Client: The target is a DUF2288 domain-containing protein from Halothiobacillus: MTNELFPDDLSPDDLTPEERWSLFAGQTARIEWRELAPLFARGQVVLVDPALDLVDVAVAVADDNKSLVESWMQKAQFGLLDTKTAGTWAEGHTPIWAVVVHPWVLAQARQIQ

The starting minibinder is: SPEEEDEAFEARLRARSRARLLAFFRENIQPKMLELQAAQEAGGEEEEEEIAALREELYDLFLEFLDRKQELLAERRARIRAFRAQ

The two are predicted to dock like this:
Amino acid sequence: MTNELFPDDLSPDDLTPEERWSLFAGQTARIEWRELAPLFARGQVVLVDPALDLVDVAVAVADDNKSLVESWMQKAQFGLLDTKTAGTWAEGHTPIWAVVVHPWVLAQARQIQ
Amino acid sequence: SPEEEDEAFEARLRARSRARLLAFFRENIQPKMLELQAAQEAGGEEEEEEIAALREELYDLFLEFLDRKQELLAERRARIRAFRAQ
């Protein structure tokens, strides 16, 4: 179901920054490409550079921190997931971590060793 | 009870704000993402300028989404304050 990663009863907009951080940290999870692929097809997946802390990025997006998000975009560290990277992830050898910041899913490749 | 009425009012406002943001995404961002994906799959040198332009447009739309969300949150907070003052 397309709304599995967008829970309607959670509203980070009503939380303090510390509460948002804890919420997103608890919701960050490893995901398989087959679960992410439909969201990618709908333009909902954001690629986050491995150098950034995924939870910190989620908080910044939820806080509507435009200057920080714009800075990351200019450094190519934040942007809508491209087809070349998606193709690599679809091969099934890339560990992917994700967190939902409705309507977006922020996703990041992690090296496991 | 007054607490139940407050919660129902606030839930309705939250749902409305979420629906407006989703509509903005579906109407403005999603079609551009699909155009970008098609240009990337075509993969020619001729598409490089189109891809760059679509990316920049999508970045602008993403930032506008954040602006729109801030405006809706401010409106929601003001309406909740006004409702509770009655």

Consultant: All structures here are computed models, and the binding outcomes drawn from them are predictions, not measurements.

Client: What does M33N+L34M+Q70K do to the binder?

Consultant: The model rates it more likely to bind, so it becomes the running best. In helix 1, N33 keeps methionine's contact with target L80 but loses G43, while position 34 gives up a marginal touch on target A41. In helix 2, K70 loses glutamine's hydrogen bond to target D64 but stays against it. Opposite charges may help there, though no change is tested alone.

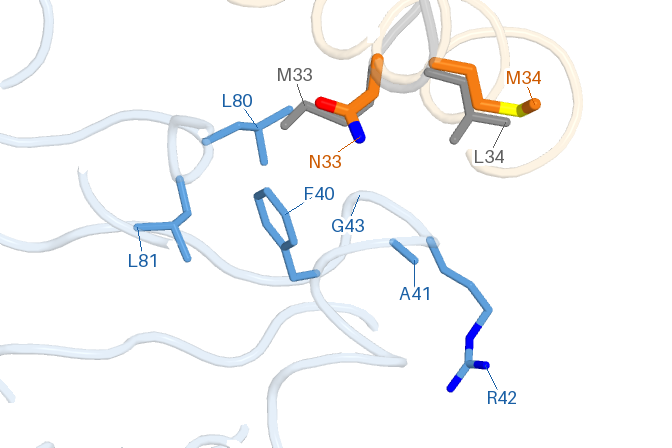
M33N+L34M near target A41, G43 and L80, with old side chains gray, new ones orange and target residues blue. The close-ups each come from a single predicted structure, whose polar contacts are dashed; some don't hold up in repeat predictions, and the text doesn't count them.

Client: Building on that, what about Q37E+F62D?

Consultant: Binding becomes much less likely, and no reliable complex is predicted. Binder F62 lay against target V69, M73, F78 and W104, and Q37 hydrogen-bonded to the backbone of target F40. Burying aspartate in that hydrophobic patch is probably costly, and glutamate cannot donate a hydrogen bond as glutamine does.

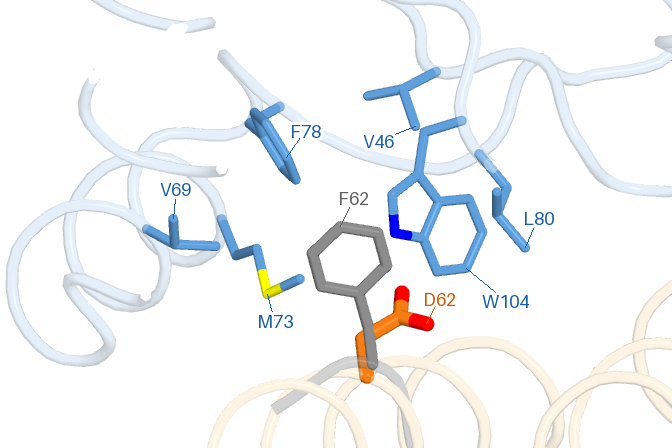
F62D laid onto the earlier pose, among target V69, M73, F78 and W104.

Client: And F62I+D67H?

Consultant: This variant is also far less likely to bind, with no dependable placement. Isoleucine is hydrophobic but may not fill the space of the F62 ring, and histidine removes the negative charge that paired binder D67 with target K66.

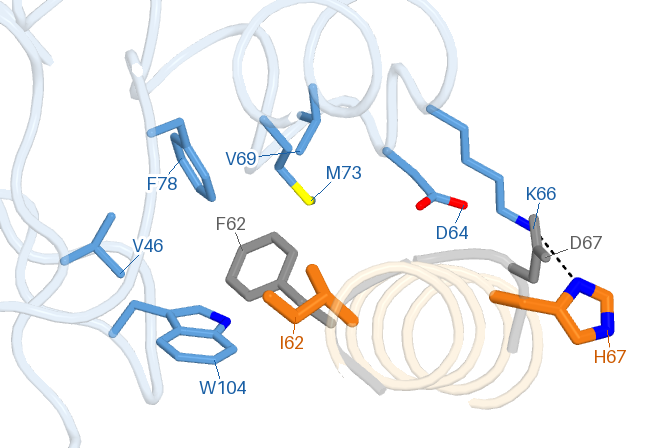
F62I+D67H near target K66, M73, F78 and W104.

Client: How does F25Y+F62P fare?

Consultant: The predicted chance of binding drops steeply, and the model cannot place the binder reliably. Its F25 rested on target G43, Q44, P103 and W104, where tyrosine adds a hydroxyl to accommodate. Proline removes the ring at 62 and probably distorts helix 2.

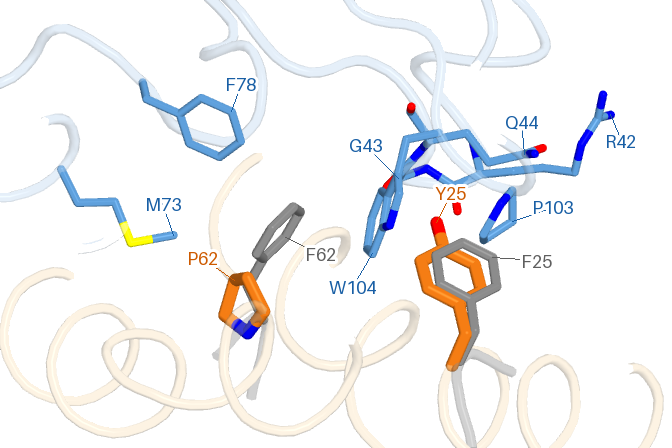
F25Y+F62P laid onto the earlier pose, near target G43, F78 and W104.

Client: What happens with E41A+Y59I+K70E?

Consultant: By the model, it is much less likely to bind. I59 still reaches target M73, as tyrosine did, but binder positions 41 and 40 both lose hold of target T83. E70 only grazes target D64, where lysine sat closely, which suggests repulsion between the acids. Either loss could matter.

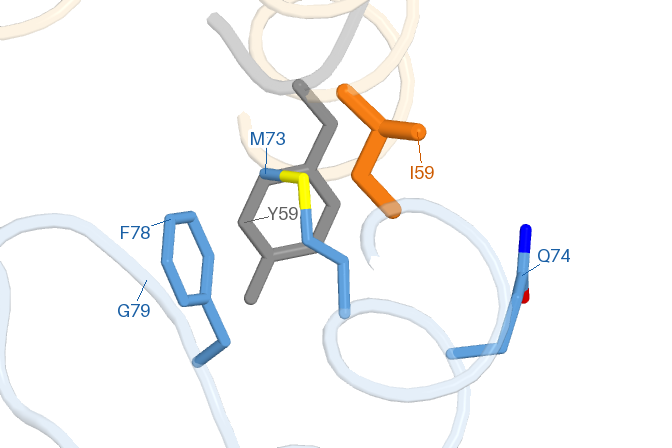
Y59I beside target M73 and F78.

Client: What about L63Y+F65I?

Consultant: Binding is far less likely, with no trustworthy complex predicted. Binder L63 fitted against K66, V69, E70 and M73 on a target helix, while F65 covered target P103 and W104. Tyrosine may crowd the first site, and isoleucine may underfill the second.

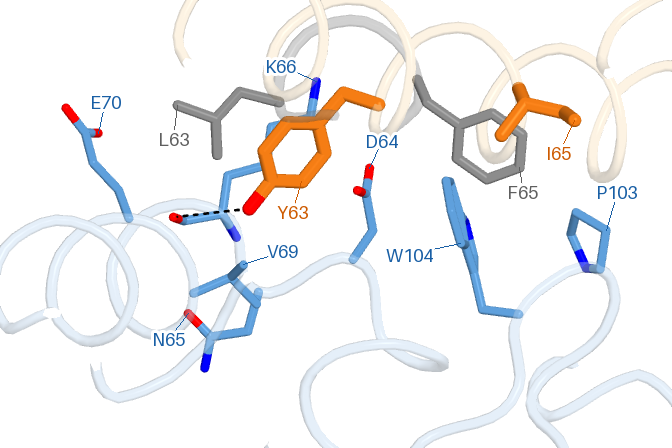
L63Y+F65I near target V69, E70, P103 and W104.

Client: And K69P+L73E?

Consultant: The model finds this much less likely to bind and settles on no clear arrangement. Binder K69 formed salt bridges with target D13 and D64, and L73 leaned on D13. Proline probably disrupts helix 2, while glutamate brings negative charge toward an acidic loop.

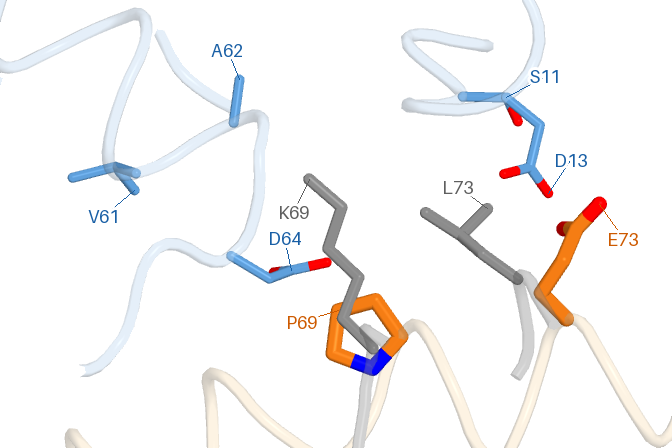
K69P+L73E near target D13, A62 and D64.

Client: What comes of I29E+F65Y?

Consultant: It is less likely to bind, though the predicted drop is milder. Y65 preserves phenylalanine's contacts with target P103 and W104, but E29 hardly reaches W104, which isoleucine lay against. Binder R18 and F25 also lose target H102 and G43, respectively. Poorer hydrophobic cover for the tryptophan is a plausible cause.

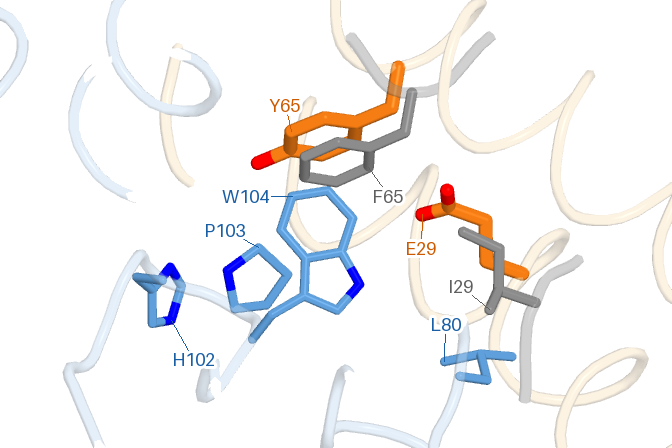
I29E+F65Y around target P103 and W104.

Client: How about Q37L+Y59I+L66G?

Consultant: The modelled likelihood of binding falls sharply, leaving no credible complex. Glycine removes the L66 side chain that met target D64 and V69, and tends to loosen helices. Leucine at 37 cannot reproduce glutamine's hydrogen bond to target F40, and the effect of I59 near target M73 cannot be separated out.

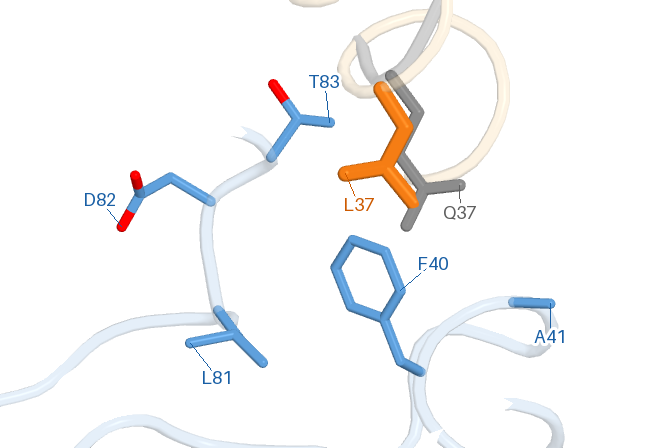
Q37L laid onto the earlier pose, near target F40 and T83.

Client: What does L66A+R77E do?

Consultant: It makes binding far less likely, and the model's placement is unreliable. Alanine suits a helix but may be too short to reach target D64 and V69 as leucine did. Binder R77 hydrogen-bonded to the backbone of target D13, whose acidic loop could repel glutamate.

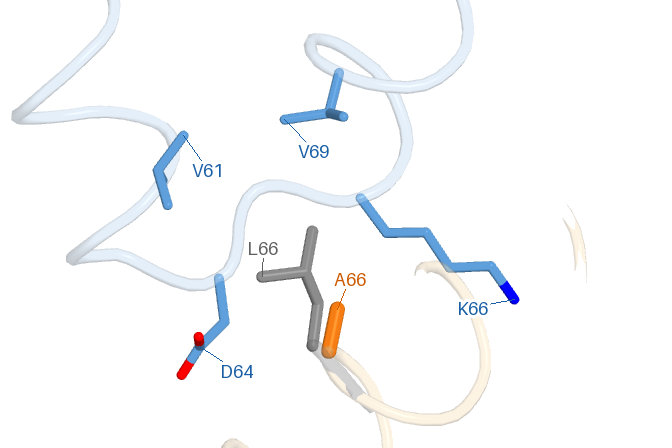
L66A laid onto the earlier pose, near target D64 and V69.

Client: And L63I+L66Y?

Consultant: This pair is much less likely to bind, with no convincing complex modelled. Both leucines touched target V69. Isoleucine branches closer to the backbone and tyrosine is considerably bulkier, so either might spoil the fit against that target helix.

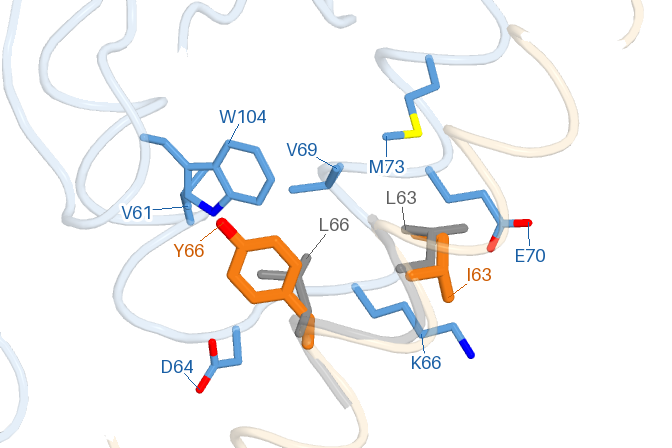
L63I+L66Y laid onto the earlier pose, near target D64, V69 and M73.

Client: What about L63H+L66M at the same positions?

Consultant: Again the model makes binding far less likely and offers no firm arrangement. Histidine puts a polar ring where leucine met target V69 and M73. Methionine keeps position 66 hydrophobic but changes its shape, and neither change can be singled out.

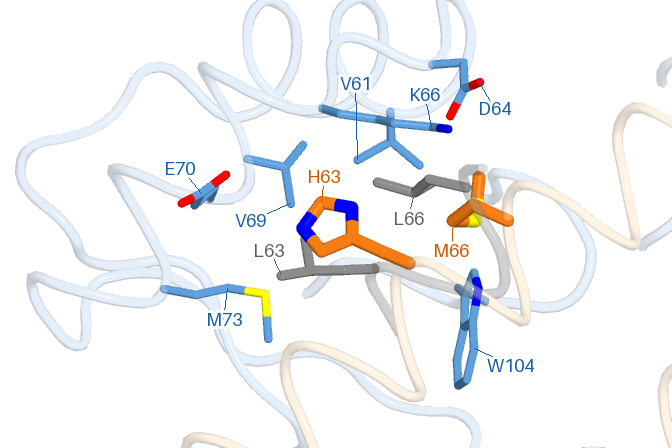
L63H+L66M near target D64, V69, E70 and M73.

Client: How does Q37H+Y59A fare?

Consultant: Binding is predicted to be more likely, and this becomes the running best. H37 stays against target F40 and T83, though glutamine's hydrogen bond to the F40 backbone goes. A59 still touches target M73, suggesting the tyrosine ring is dispensable. Binder Q40 gains a hydrogen bond to target T83 and loses contact with D82. A better fit around that threonine may contribute.

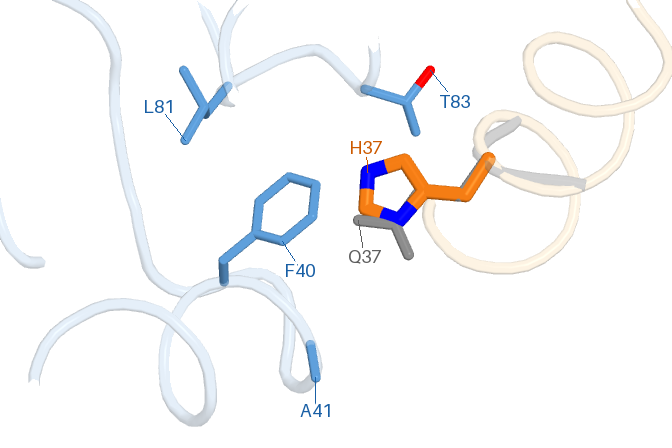
Q37H beside target F40, L81 and T83.

Client: From there, what does I51V+K69S do?

Consultant: The variant is more likely to bind, by the model, and both changes carry forward. Position 51 has no lasting target contact either way. S69 trades lysine's salt bridges to target D13 and D64 for a hydrogen bond to D64. Binder K70 gains a backbone hydrogen bond to D64, R14 reaches target P12, and R76 switches its salt bridge from target D14 to D13. The smaller serine may let helix 2 settle against these loops.

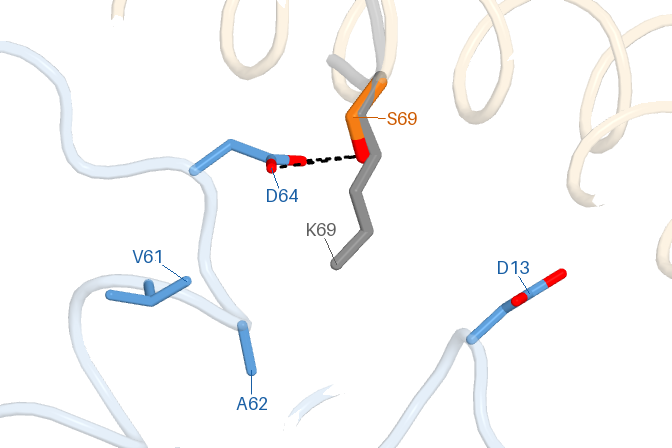
K69S near target D13, A62 and D64.

Client: What about R18Q+F62Y+K70H?

Consultant: It is far less likely to bind than the running best, and the modelled binder sits differently. Position 62 leaves the hydrophobic patch for target L5, position 18 moves from target H102 to D9 and L10, and H70 loses target D64. The patch may not tolerate tyrosine's hydroxyl, although the other changes could also drive the move.

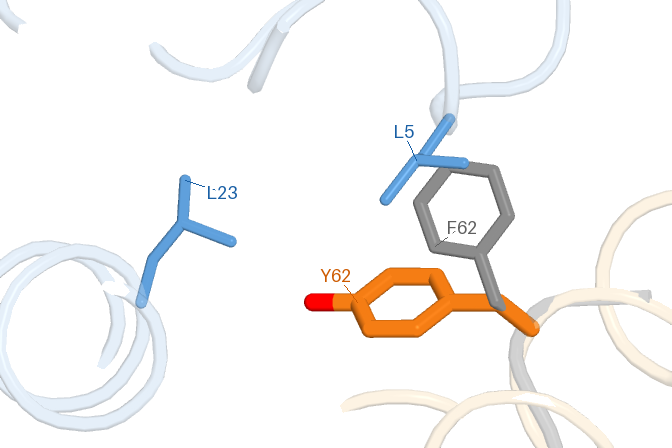
F62Y near target L5 and L23, with the old binder laid onto the new pose.

Client: And D6E+R20K?

Consultant: The prediction is that binding becomes much less likely. Neither helix 1 position holds a steady target contact before or after, and both keep their charge. The binder shifts, its R14 exchanging target P12 for a salt bridge with D9, but the contacts do not explain so large a drop.

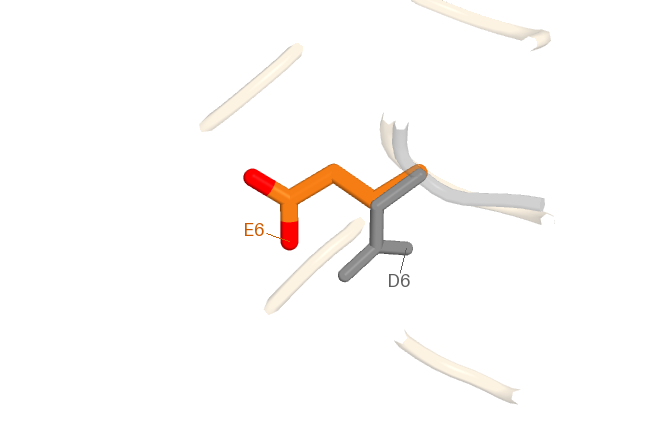
D6E with the old binder laid onto the new pose and no target residue close enough to draw.

Client: What happens with H37F+E41H+D67N?

Consultant: Binding is far less likely, and no reliable complex emerges from the model. Phenylalanine cannot make the hydrogen bond that H37 has with the backbone of target L81, and asparagine gives up the salt bridge to target K66. Those losses may outweigh the change at binder E41, which only brushed target T83.

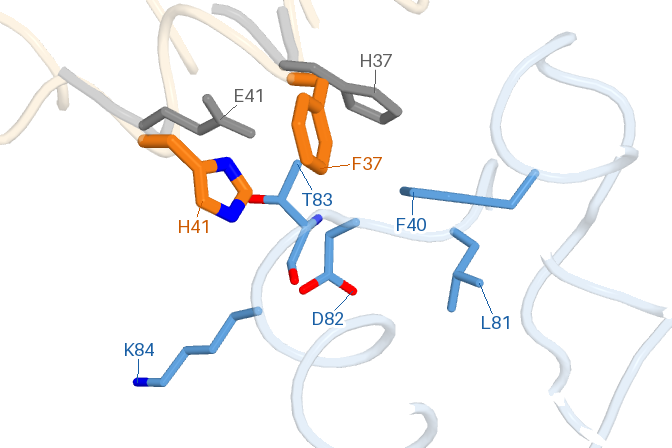
H37F+E41H laid onto the earlier pose, near target F40, L81 and T83.

Client: How about E41Y+L66F?

Consultant: The model judges it much less likely to bind and cannot position it with confidence. A rigid ring may fit poorly where binder L66 met target D64 and V69, though added bulk at 41, near target T83, could also interfere.

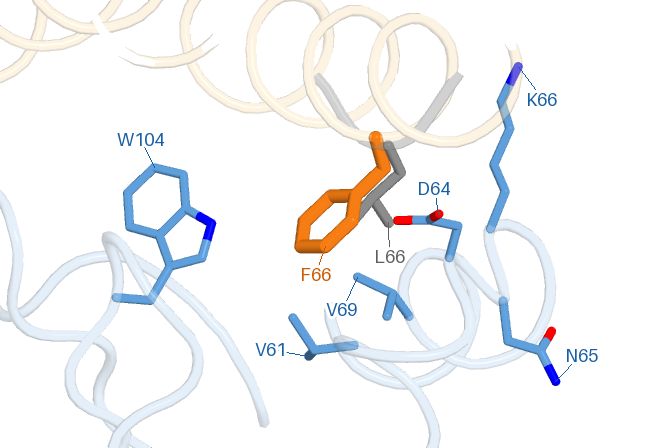
L66F laid onto the earlier pose, near target V61, D64 and V69.

Client: And F65D+L66M?

Consultant: Its predicted chance of binding is far lower. M66 keeps leucine's partners and adds target V61, N65 and K66, but D65 loses target P103 and scarcely meets W104. Binder H37 also loses its bond to target L81, and L63 its contact with target V69. Methionine's wider reach apparently cannot offset replacing an aromatic ring with a charge.

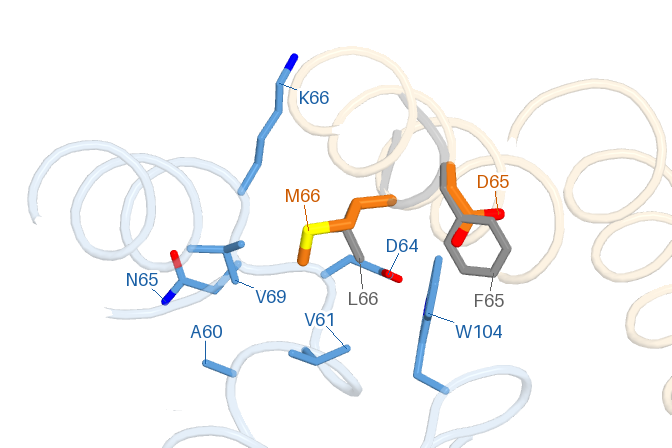
F65D+L66M near target V61, D64, V69 and W104.

Client: Which design comes out best overall?

Consultant: The one carrying M33N+L34M+Q37H+I51V+Y59A+K69S+Q70K, which the model places confidently and rates far more likely to bind than the start: SPEEEDEAFEARLRARSRARLLAFFRENIQPKNMELHAAQEAGGEEEEEEVAALREELADLFLEFLDRSKELLAERRARIRAFRAQ

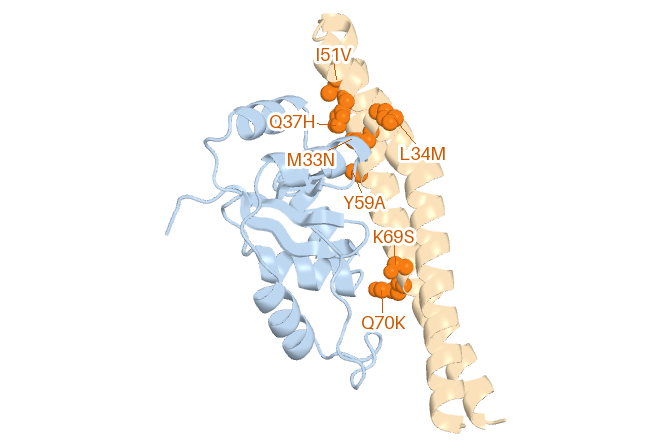
The final complex, with the target pale blue, the binder pale orange and side chains that differ from the start as orange spheres.

Client: So what does this target want from a binder?

Consultant: The predictions favor a closely fitted hydrophobic center, although the changes come in groups, so each position's role is inferred. Binder F62 meets target V69, M73, F78 and W104, while F25, I29 and F65 surround that tryptophan. Leucines at 63 and 66 suit the surface around target V69.

Around that center, they favor polar partners: binder H37 and Q40 hydrogen-bonding to target L81 and T83, D67 pairing with target K66, S69 and K70 beside target D64, and R76 and R77 facing target D13 and D14. Position 59 can be small.

They disfavor acids at binder positions 29, 62, 65, 70, 73 and 77, proline or glycine within helix 2, and reshaping F62, L63 or L66. Even conservative changes away from the interface can lower the predicted likelihood of binding.